# Minibinder mutations against a putative gamma-glutamylcyclotransferase

The target is a putative gamma-glutamylcyclotransferase from Rhodospirillales.

Target sequence: MPATDRGVLLFLYGSLLDPKVLARQSGEHGLARRLRPASLAGYARCPLRGTRYPTLVPHPGAMTEGALLRAGPAAFRRLAAYEGAEYRLTPVRPMTPRGPVRARAWIAPRWRAG

Starting binder: SEDEEEKAKEKKFKKRAKKFYAKLDKKNPGAFKSADDFWELMKKHVKEFAKRLLKAGGGDYDFDEDEVEDDN

Here is the predicted structure of the unmutated complex.
Amino acid sequence: MPATDRGVLLFLYGSLLDPKVLARQSGEHGLARRLRPASLAGYARCPLRGTRYPTLVPHPGAMTEGALLRAGPAAFRRLAAYEGAEYRLTPVRPMTPRGPVRARAWIAPRWRAG
Amino acid sequence: SEDEEEKAKEKKFKKRAKKFYAKLDKKNPGAFKSADDFWELMKKHVKEFAKRLLKAGGGDYDFDEDEVEDDN
Repeated sequence: MPATDRGVLLFLYGSLLDPKVLARQSGEHGLARRLRPASLAGYARCPLRGTRYPTLVPHPGAMTEGALLRAGPAAFRRLAAYEGAEYRLTPVRPMTPRGPVRARAWIAPRWRAG
Repeated sequence: SEDEEEKAKEKKFKKRAKKFYAKLDKKNPGAFKSADDFWELMKKHVKEFAKRLLKAGGGDYDFDEDEVEDDN
């Protein structure tokens, strides 16, 4: 089955892990029940300067906990609008109970981390 | 039999985690202490976060095998 028919696999590590935030911003109630645990090696969570939101920076030896979500097209569009221009959708390889997966995460440019 | 299934899943996870460690160690030698240390760390982090997701109303979904990278 083609990957595009299955939606975009996202690694979430910030505000979208809150079920109320995820429901509101995706436009899909109960989406948090589909979150699956994952951990991202080689990245550290840090504040995005001038905001209360986090970003990720490369950091060998670091490990950031988060969750995976397979987002359908409508949810993905709404979530992308929520993340806005501050973040770039970046390929990452989180580890799951079944092994590593190819996912994408919204990560701000490194010079914005503070 | 359920114990045997769980051991088989853990063996697969361990093999994949150690293979992934080898890639990470090649790129950044010494960032993690050892393959065994990386395996224990990943196992702990994923299990602990799964508990937090359940507590917050998240699901206990498993992953499809076709979502996981090949072992080679």

All structures here are predicted, and every verdict on binding is computed from them rather than measured.

## Round 1

In the binder's first helix, the mutation is alanine 17 to isoleucine. Ala17 only grazes target Met95. The variant is a poorer predicted binder than the start. No reliable complex emerges, perhaps because the branched side chain lacks room.

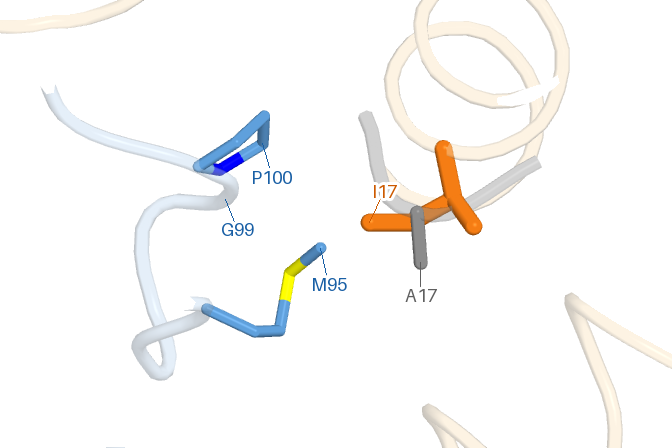
Alanine 17 (gray) to isoleucine (orange), with target Met95, Gly99 and Pro100 in blue. These views use one predicted model apiece and draw its polar contacts as dashes; the discussion ignores those that don't recur across predictions.

## Round 2

This round combines methionine 42 to aspartate, phenylalanine 49 to histidine and glycine 58 to leucine. From the second helix, Met42 contacts target Ser39, Met63 and Met95, while Phe49 covers target Leu17, Pro37 and Glu65 through Ala67. Loop residue Gly58 skims target Ala32 and Arg33.

The combination is predicted to be severely damaging. Its placement is uncertain; burying aspartate among methionines may contribute.

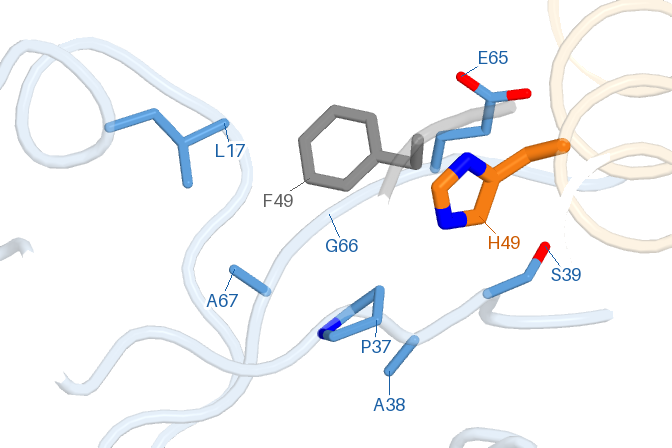
Phenylalanine 49 to histidine, overlaid on the earlier pose, with target Leu17, Pro37 and Glu65.

## Round 3

The first helix changes leucine 24 to lysine. Leu24 hardly reaches target Ala41. This is a better predicted binder and becomes the best design so far. Lys24 hydrogen-bonds to that alanine's backbone, suggesting that a long, polar-tipped side chain suits this spot.

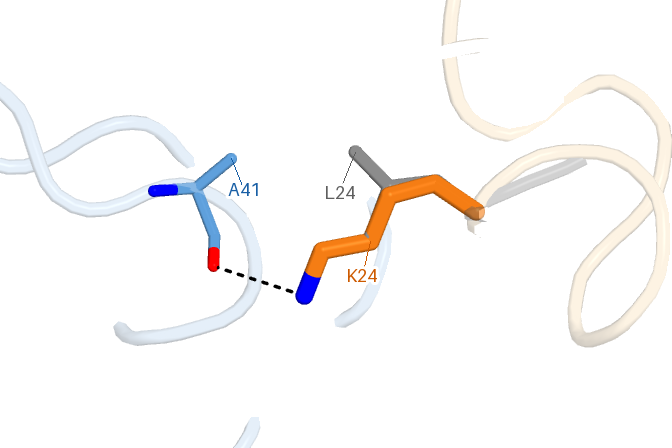
Leucine 24 to lysine, with target Ala41.

## Round 4

In the binder's tail, the mutation is glutamate 67 to asparagine. Glu67 forms salt bridges with target Arg36 and Arg70. The change is predicted to be tolerated, without gain, and is not kept. Asn67 makes no lasting contact, so those bridges probably add little.

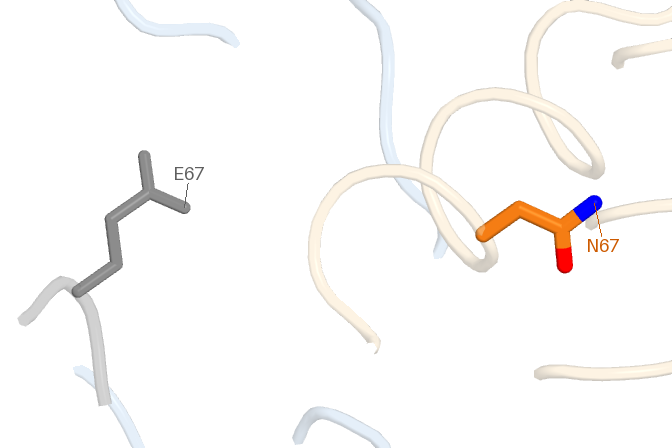
Glutamate 67 to asparagine, with the old binder overlaid on the new pose and no target residue near enough to draw.

## Round 5

The tail changes aspartate 60 to glutamine. Asp60 brushes target Arg33, Leu35 and Arg36. A poorer predicted binder results. Gln60 still grazes the first two, but may miss the acid's longer-range attraction to the arginines.

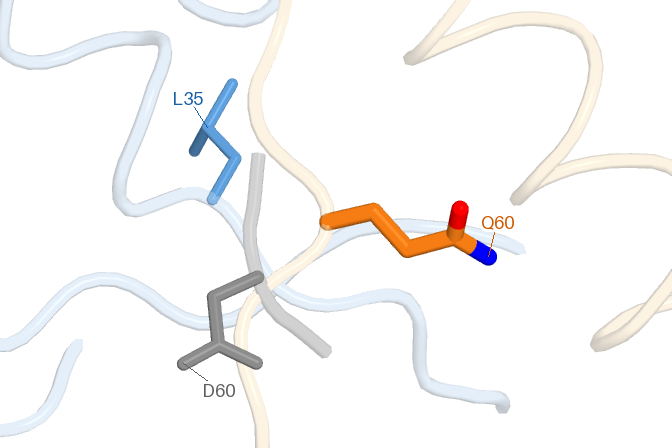
Aspartate 60 to glutamine, with target Leu35.

## Round 6

The helices receive phenylalanine 13 to asparagine, leucine 41 to alanine and phenylalanine 49 to leucine. Phe13 rests on target Pro97 and Arg98, Leu41 on target Met63, and Phe49 on the patch around target Pro37. The variant is a far poorer predicted binder. It has no dependable placement, plausibly because several hydrophobic contacts shrink together.

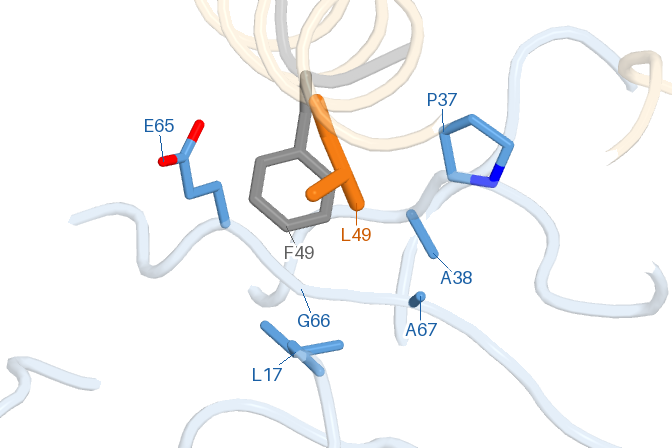
Phenylalanine 49 to leucine, with target Leu17, Pro37 and Glu65.

## Round 7

Between the helices, the mutation is phenylalanine 32 to methionine. The ring lies against target Ala41, Gly61 and Met63. This is predicted to be damaging. Met32 holds no steady contact, the binder shifts, and its Asn28 and Ala31 leave target Pro60. The ring likely anchors this loop.

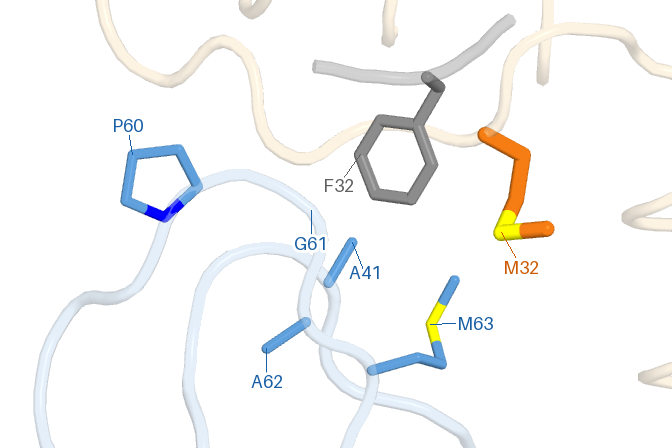
Phenylalanine 32 to methionine, with target Ala41, Gly61 and Met63.

## Round 8

Just past the second helix comes glycine 59 to tryptophan. Gly59 shares a backbone hydrogen bond with target Arg33. The result is a much poorer predicted binder. Trp59 contacts target Arg33 and Pro37 and bonds to the target's Leu35 backbone, but the original bond disappears, possibly because it needs glycine's flexibility.

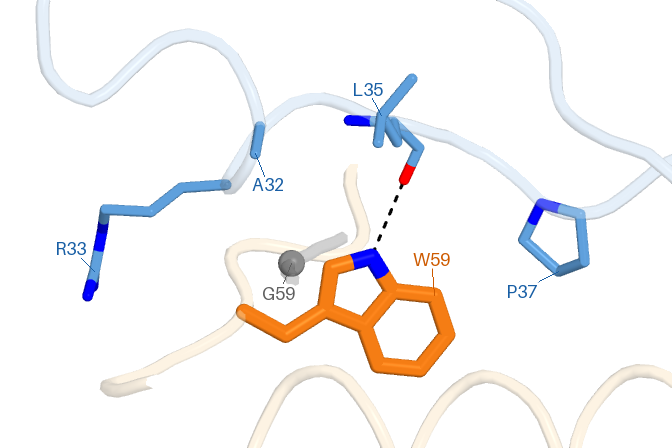
Glycine 59 to tryptophan, with target Arg33, Leu35 and Pro37.

## Round 9

The loop between the helices changes alanine 31 to valine. Ala31 sits against target Pro60. The mutation is predicted to be highly damaging. No convincing complex forms; branching close to the backbone may crowd the loop.

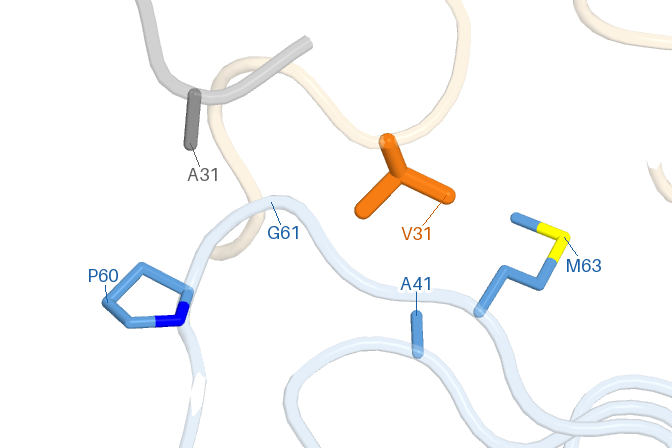
Alanine 31 to valine, overlaid on the earlier pose, with target Pro60 and Gly61.

## Round 10

In the second helix, the mutation is alanine 50 to tryptophan. Ala50 meets target Pro37. This variant is a far poorer predicted binder. Its position is unresolved, probably because a space fitting a methyl group cannot hold an indole.

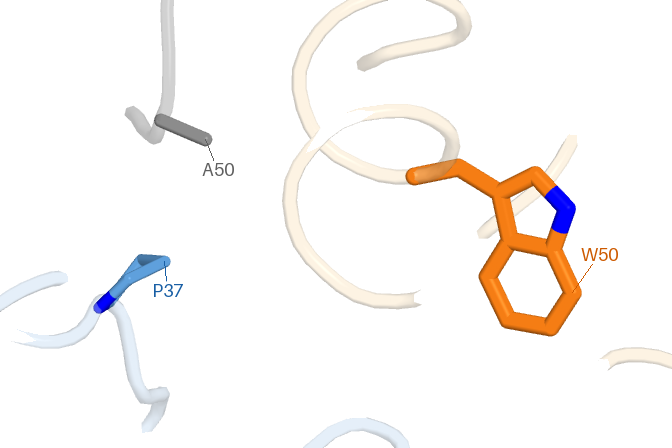
Alanine 50 to tryptophan, overlaid on the earlier pose, with target Pro37.

## Round 11

This round joins methionine 42 to lysine, phenylalanine 49 to methionine and phenylalanine 63 to tyrosine. Met42 lies along target Met95 through Pro97, and Phe49 covers the target's Pro37 patch. In the tail, Phe63 contacts target Arg36, Leu68 and Thr96 through Arg98.

Together they are predicted to be severely damaging. Without a trustworthy complex, contacts cannot show which is responsible.

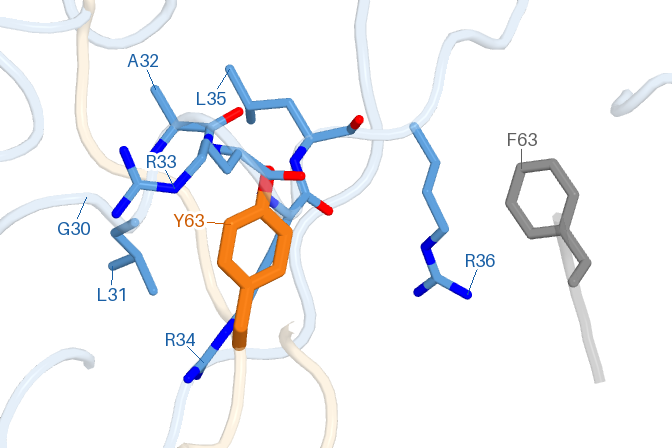
Phenylalanine 63 to tyrosine, overlaid on the earlier pose, with target Gly30 through Arg36.

## Round 12

The mutation is glycine 59 to tyrosine, where the binder's backbone bonds to target Arg33. It gives a poorer predicted binder. Tyr59 reaches target Pro37 but, like tryptophan, loses that bond, again suggesting that added packing cannot replace it.

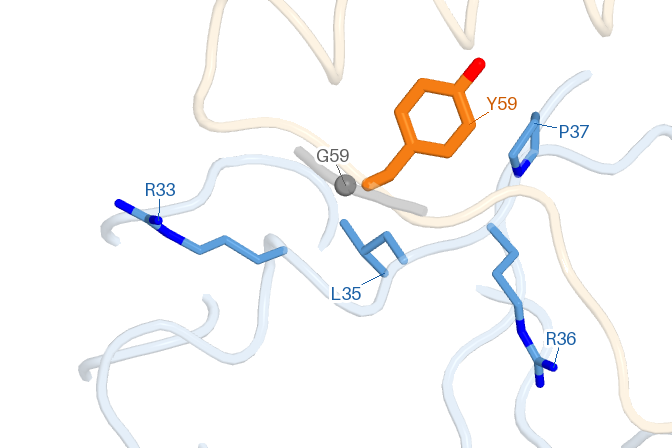
Glycine 59 to tyrosine, with target Arg33 and Pro37.

## Round 13

The mutations are alanine 31 to leucine, valine 46 to isoleucine and glutamate 69 to serine. Ala31 touches target Pro60, and helical Val46 touches target Pro37, Ala38 and Pro97. The tail's Glu69 pairs with target Arg93 and contacts target Pro100 and Arg102.

The set is predicted to be damaging. Leu31 adds target Gly61 and Ile46 adds target Thr96, while Ser69 makes hydrogen bonds but no salt bridge. Either crowding or lost charge could be responsible.

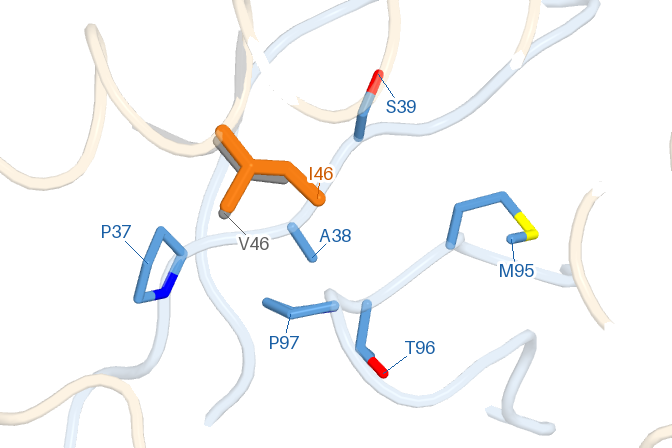
Valine 46 to isoleucine, with target Pro37, Thr96 and Pro97.

## Round 14

The single mutation is phenylalanine 49 to methionine. Phe49 covers target Leu17, Pro37 and Glu65 through Ala67. The change is predicted to be advantageous and joins Lys24 in the best design so far. Met49 retains most of that packing, and its backbone hydrogen-bonds to target Glu65. A flexible side chain may let the helix settle better.

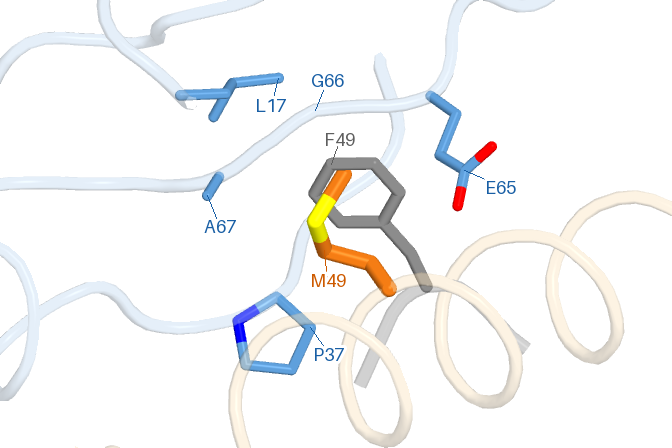
Phenylalanine 49 to methionine, with target Leu17, Pro37 and Glu65.

## Round 15

The tail changes phenylalanine 63 to tyrosine. Phe63 touches target Arg36, Leu68, Thr96 and Arg98. Predicted binding is essentially unchanged, and the mutation is not kept. Tyr63 hydrogen-bonds to the target's Pro37 backbone, perhaps just repaying the cost of burying a hydroxyl. This variant differs from round 11 only at binder position 42, implicating Lys42 in that loss.

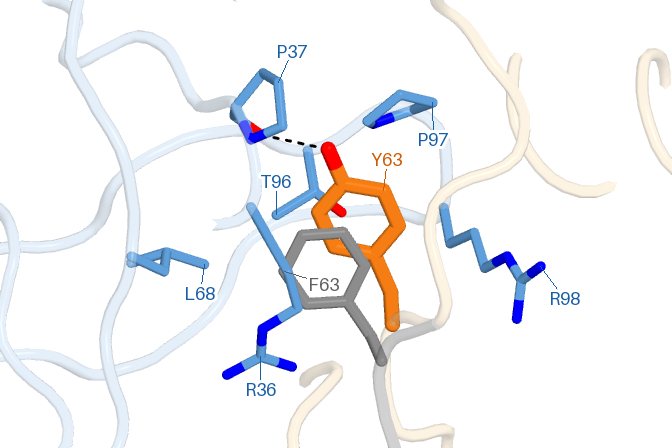
Phenylalanine 63 to tyrosine, with target Arg36, Pro37 and Arg98.

## Round 16

The mutation is alanine 50 to valine, where the second helix meets target Pro37. A much poorer predicted binder results. As with tryptophan, no reliable placement emerges, suggesting that even modest bulk is too much.

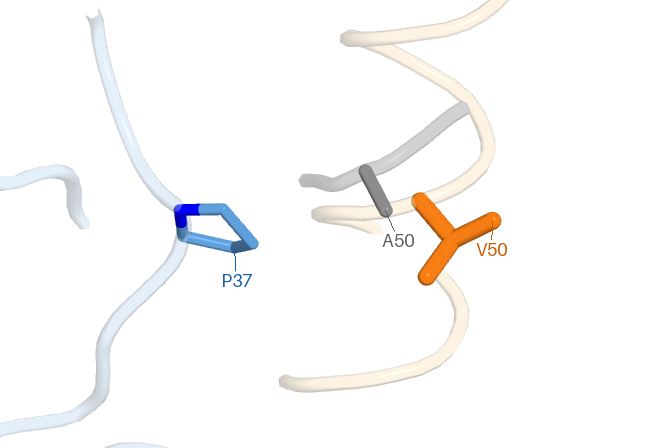
Alanine 50 to valine, overlaid on the earlier pose, with target Pro37.

## Round 17

This round combines alanine 17 to aspartate, phenylalanine 20 to tyrosine and glutamate 69 to tryptophan. Ala17 grazes target Met95, nearby Phe20 rests on target Met95 and Pro100, and Glu69 bridges target Arg93 and Arg102.

The trio is predicted to be highly damaging, and leaves the complex uncertain. New polarity beside target Met95 and lost charge pairing are both plausible causes.

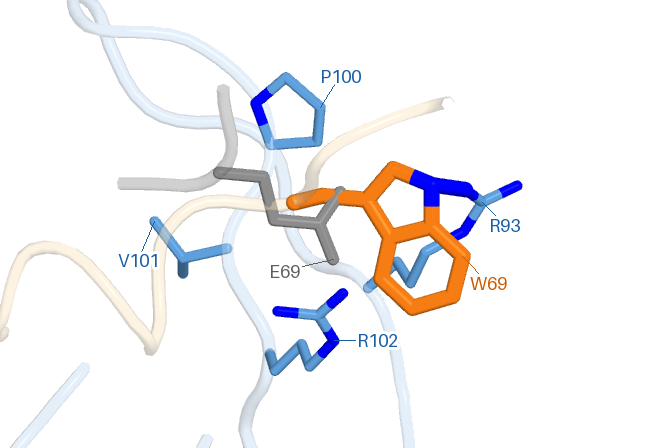
Glutamate 69 to tryptophan, with target Arg93, Pro100 and Arg102.

## Round 18

The mutations are phenylalanine 13 to tyrosine, glutamate 48 to lysine and phenylalanine 63 to tyrosine. Phe13 contacts target Thr96 and Pro97, and Glu48, in the second helix, lies near the like-charged target Glu65. Phe63 touches target Arg36, Leu68, Thr96 and Arg98.

The variant is a better predicted binder, and all three are kept. Tyr13 lies against target Pro97 and Arg98, Lys48 forms a salt bridge with target Glu65, and Tyr63 bonds to the target's Pro37 backbone. Tyr63 alone is neutral, so turning repulsion into attraction is a plausible explanation, though Tyr13 may also contribute.

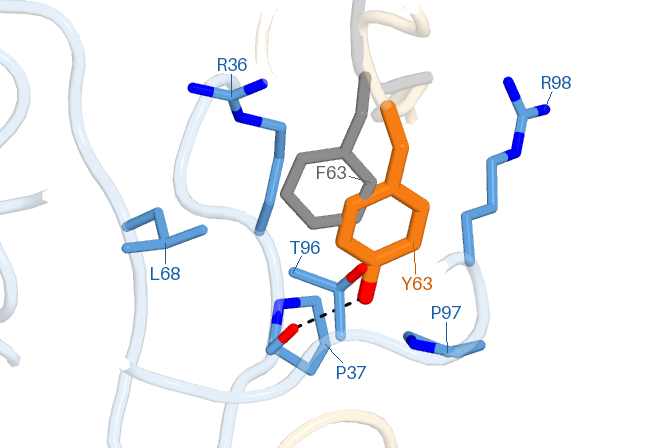
Phenylalanine 63 to tyrosine, with target Pro37, Pro97 and Arg98.

## The best design

The round 18 variant, carrying Tyr13, Lys24, Lys48, Met49 and Tyr63, is a far better predicted binder than the start.

Sequence: SEDEEEKAKEKKYKKRAKKFYAKKDKKNPGAFKSADDFWELMKKHVKKMAKRLLKAGGGDYDYDEDEVEDDN

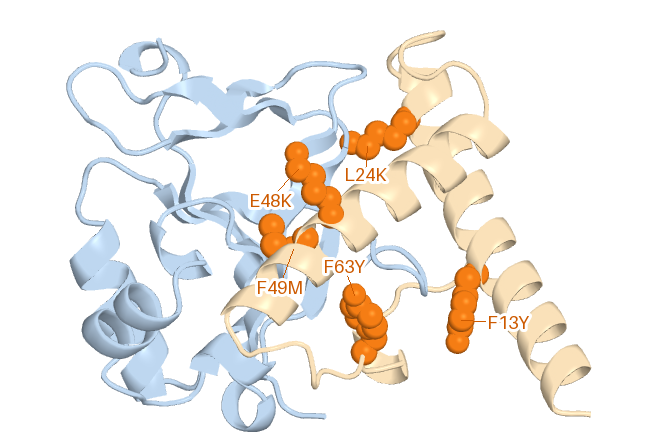
The whole complex, with the target pale blue, the binder pale orange and side chains that differ from the start as orange spheres.

## What this target wants

The predictions favor a hydrophobic second-helix face against target Pro37, Met63, Met95 and Pro97, built from binder Phe38, Leu41, Met42, Val46 and Met49, with tiny Ala50. Aromatic rings at binder positions 13, 20, 32 and 63 surround it, though only position 32 tests the loss of a ring alone.

At the edges, they favor binder Lys24 reaching the target's Ala41 backbone and Gly59 bonding to target Arg33. Combined mutations tentatively support binder Lys48 opposite target Glu65, and binder Glu69 opposite target Arg93 and Arg102. In the binder's acidic tail, Asp60 appears to matter more than Glu67.

In the binder, the predictions disfavor added bulk at positions 17, 31, 50 and 59, and charge at position 42. Extra contacts alone do not ensure a better predicted binder.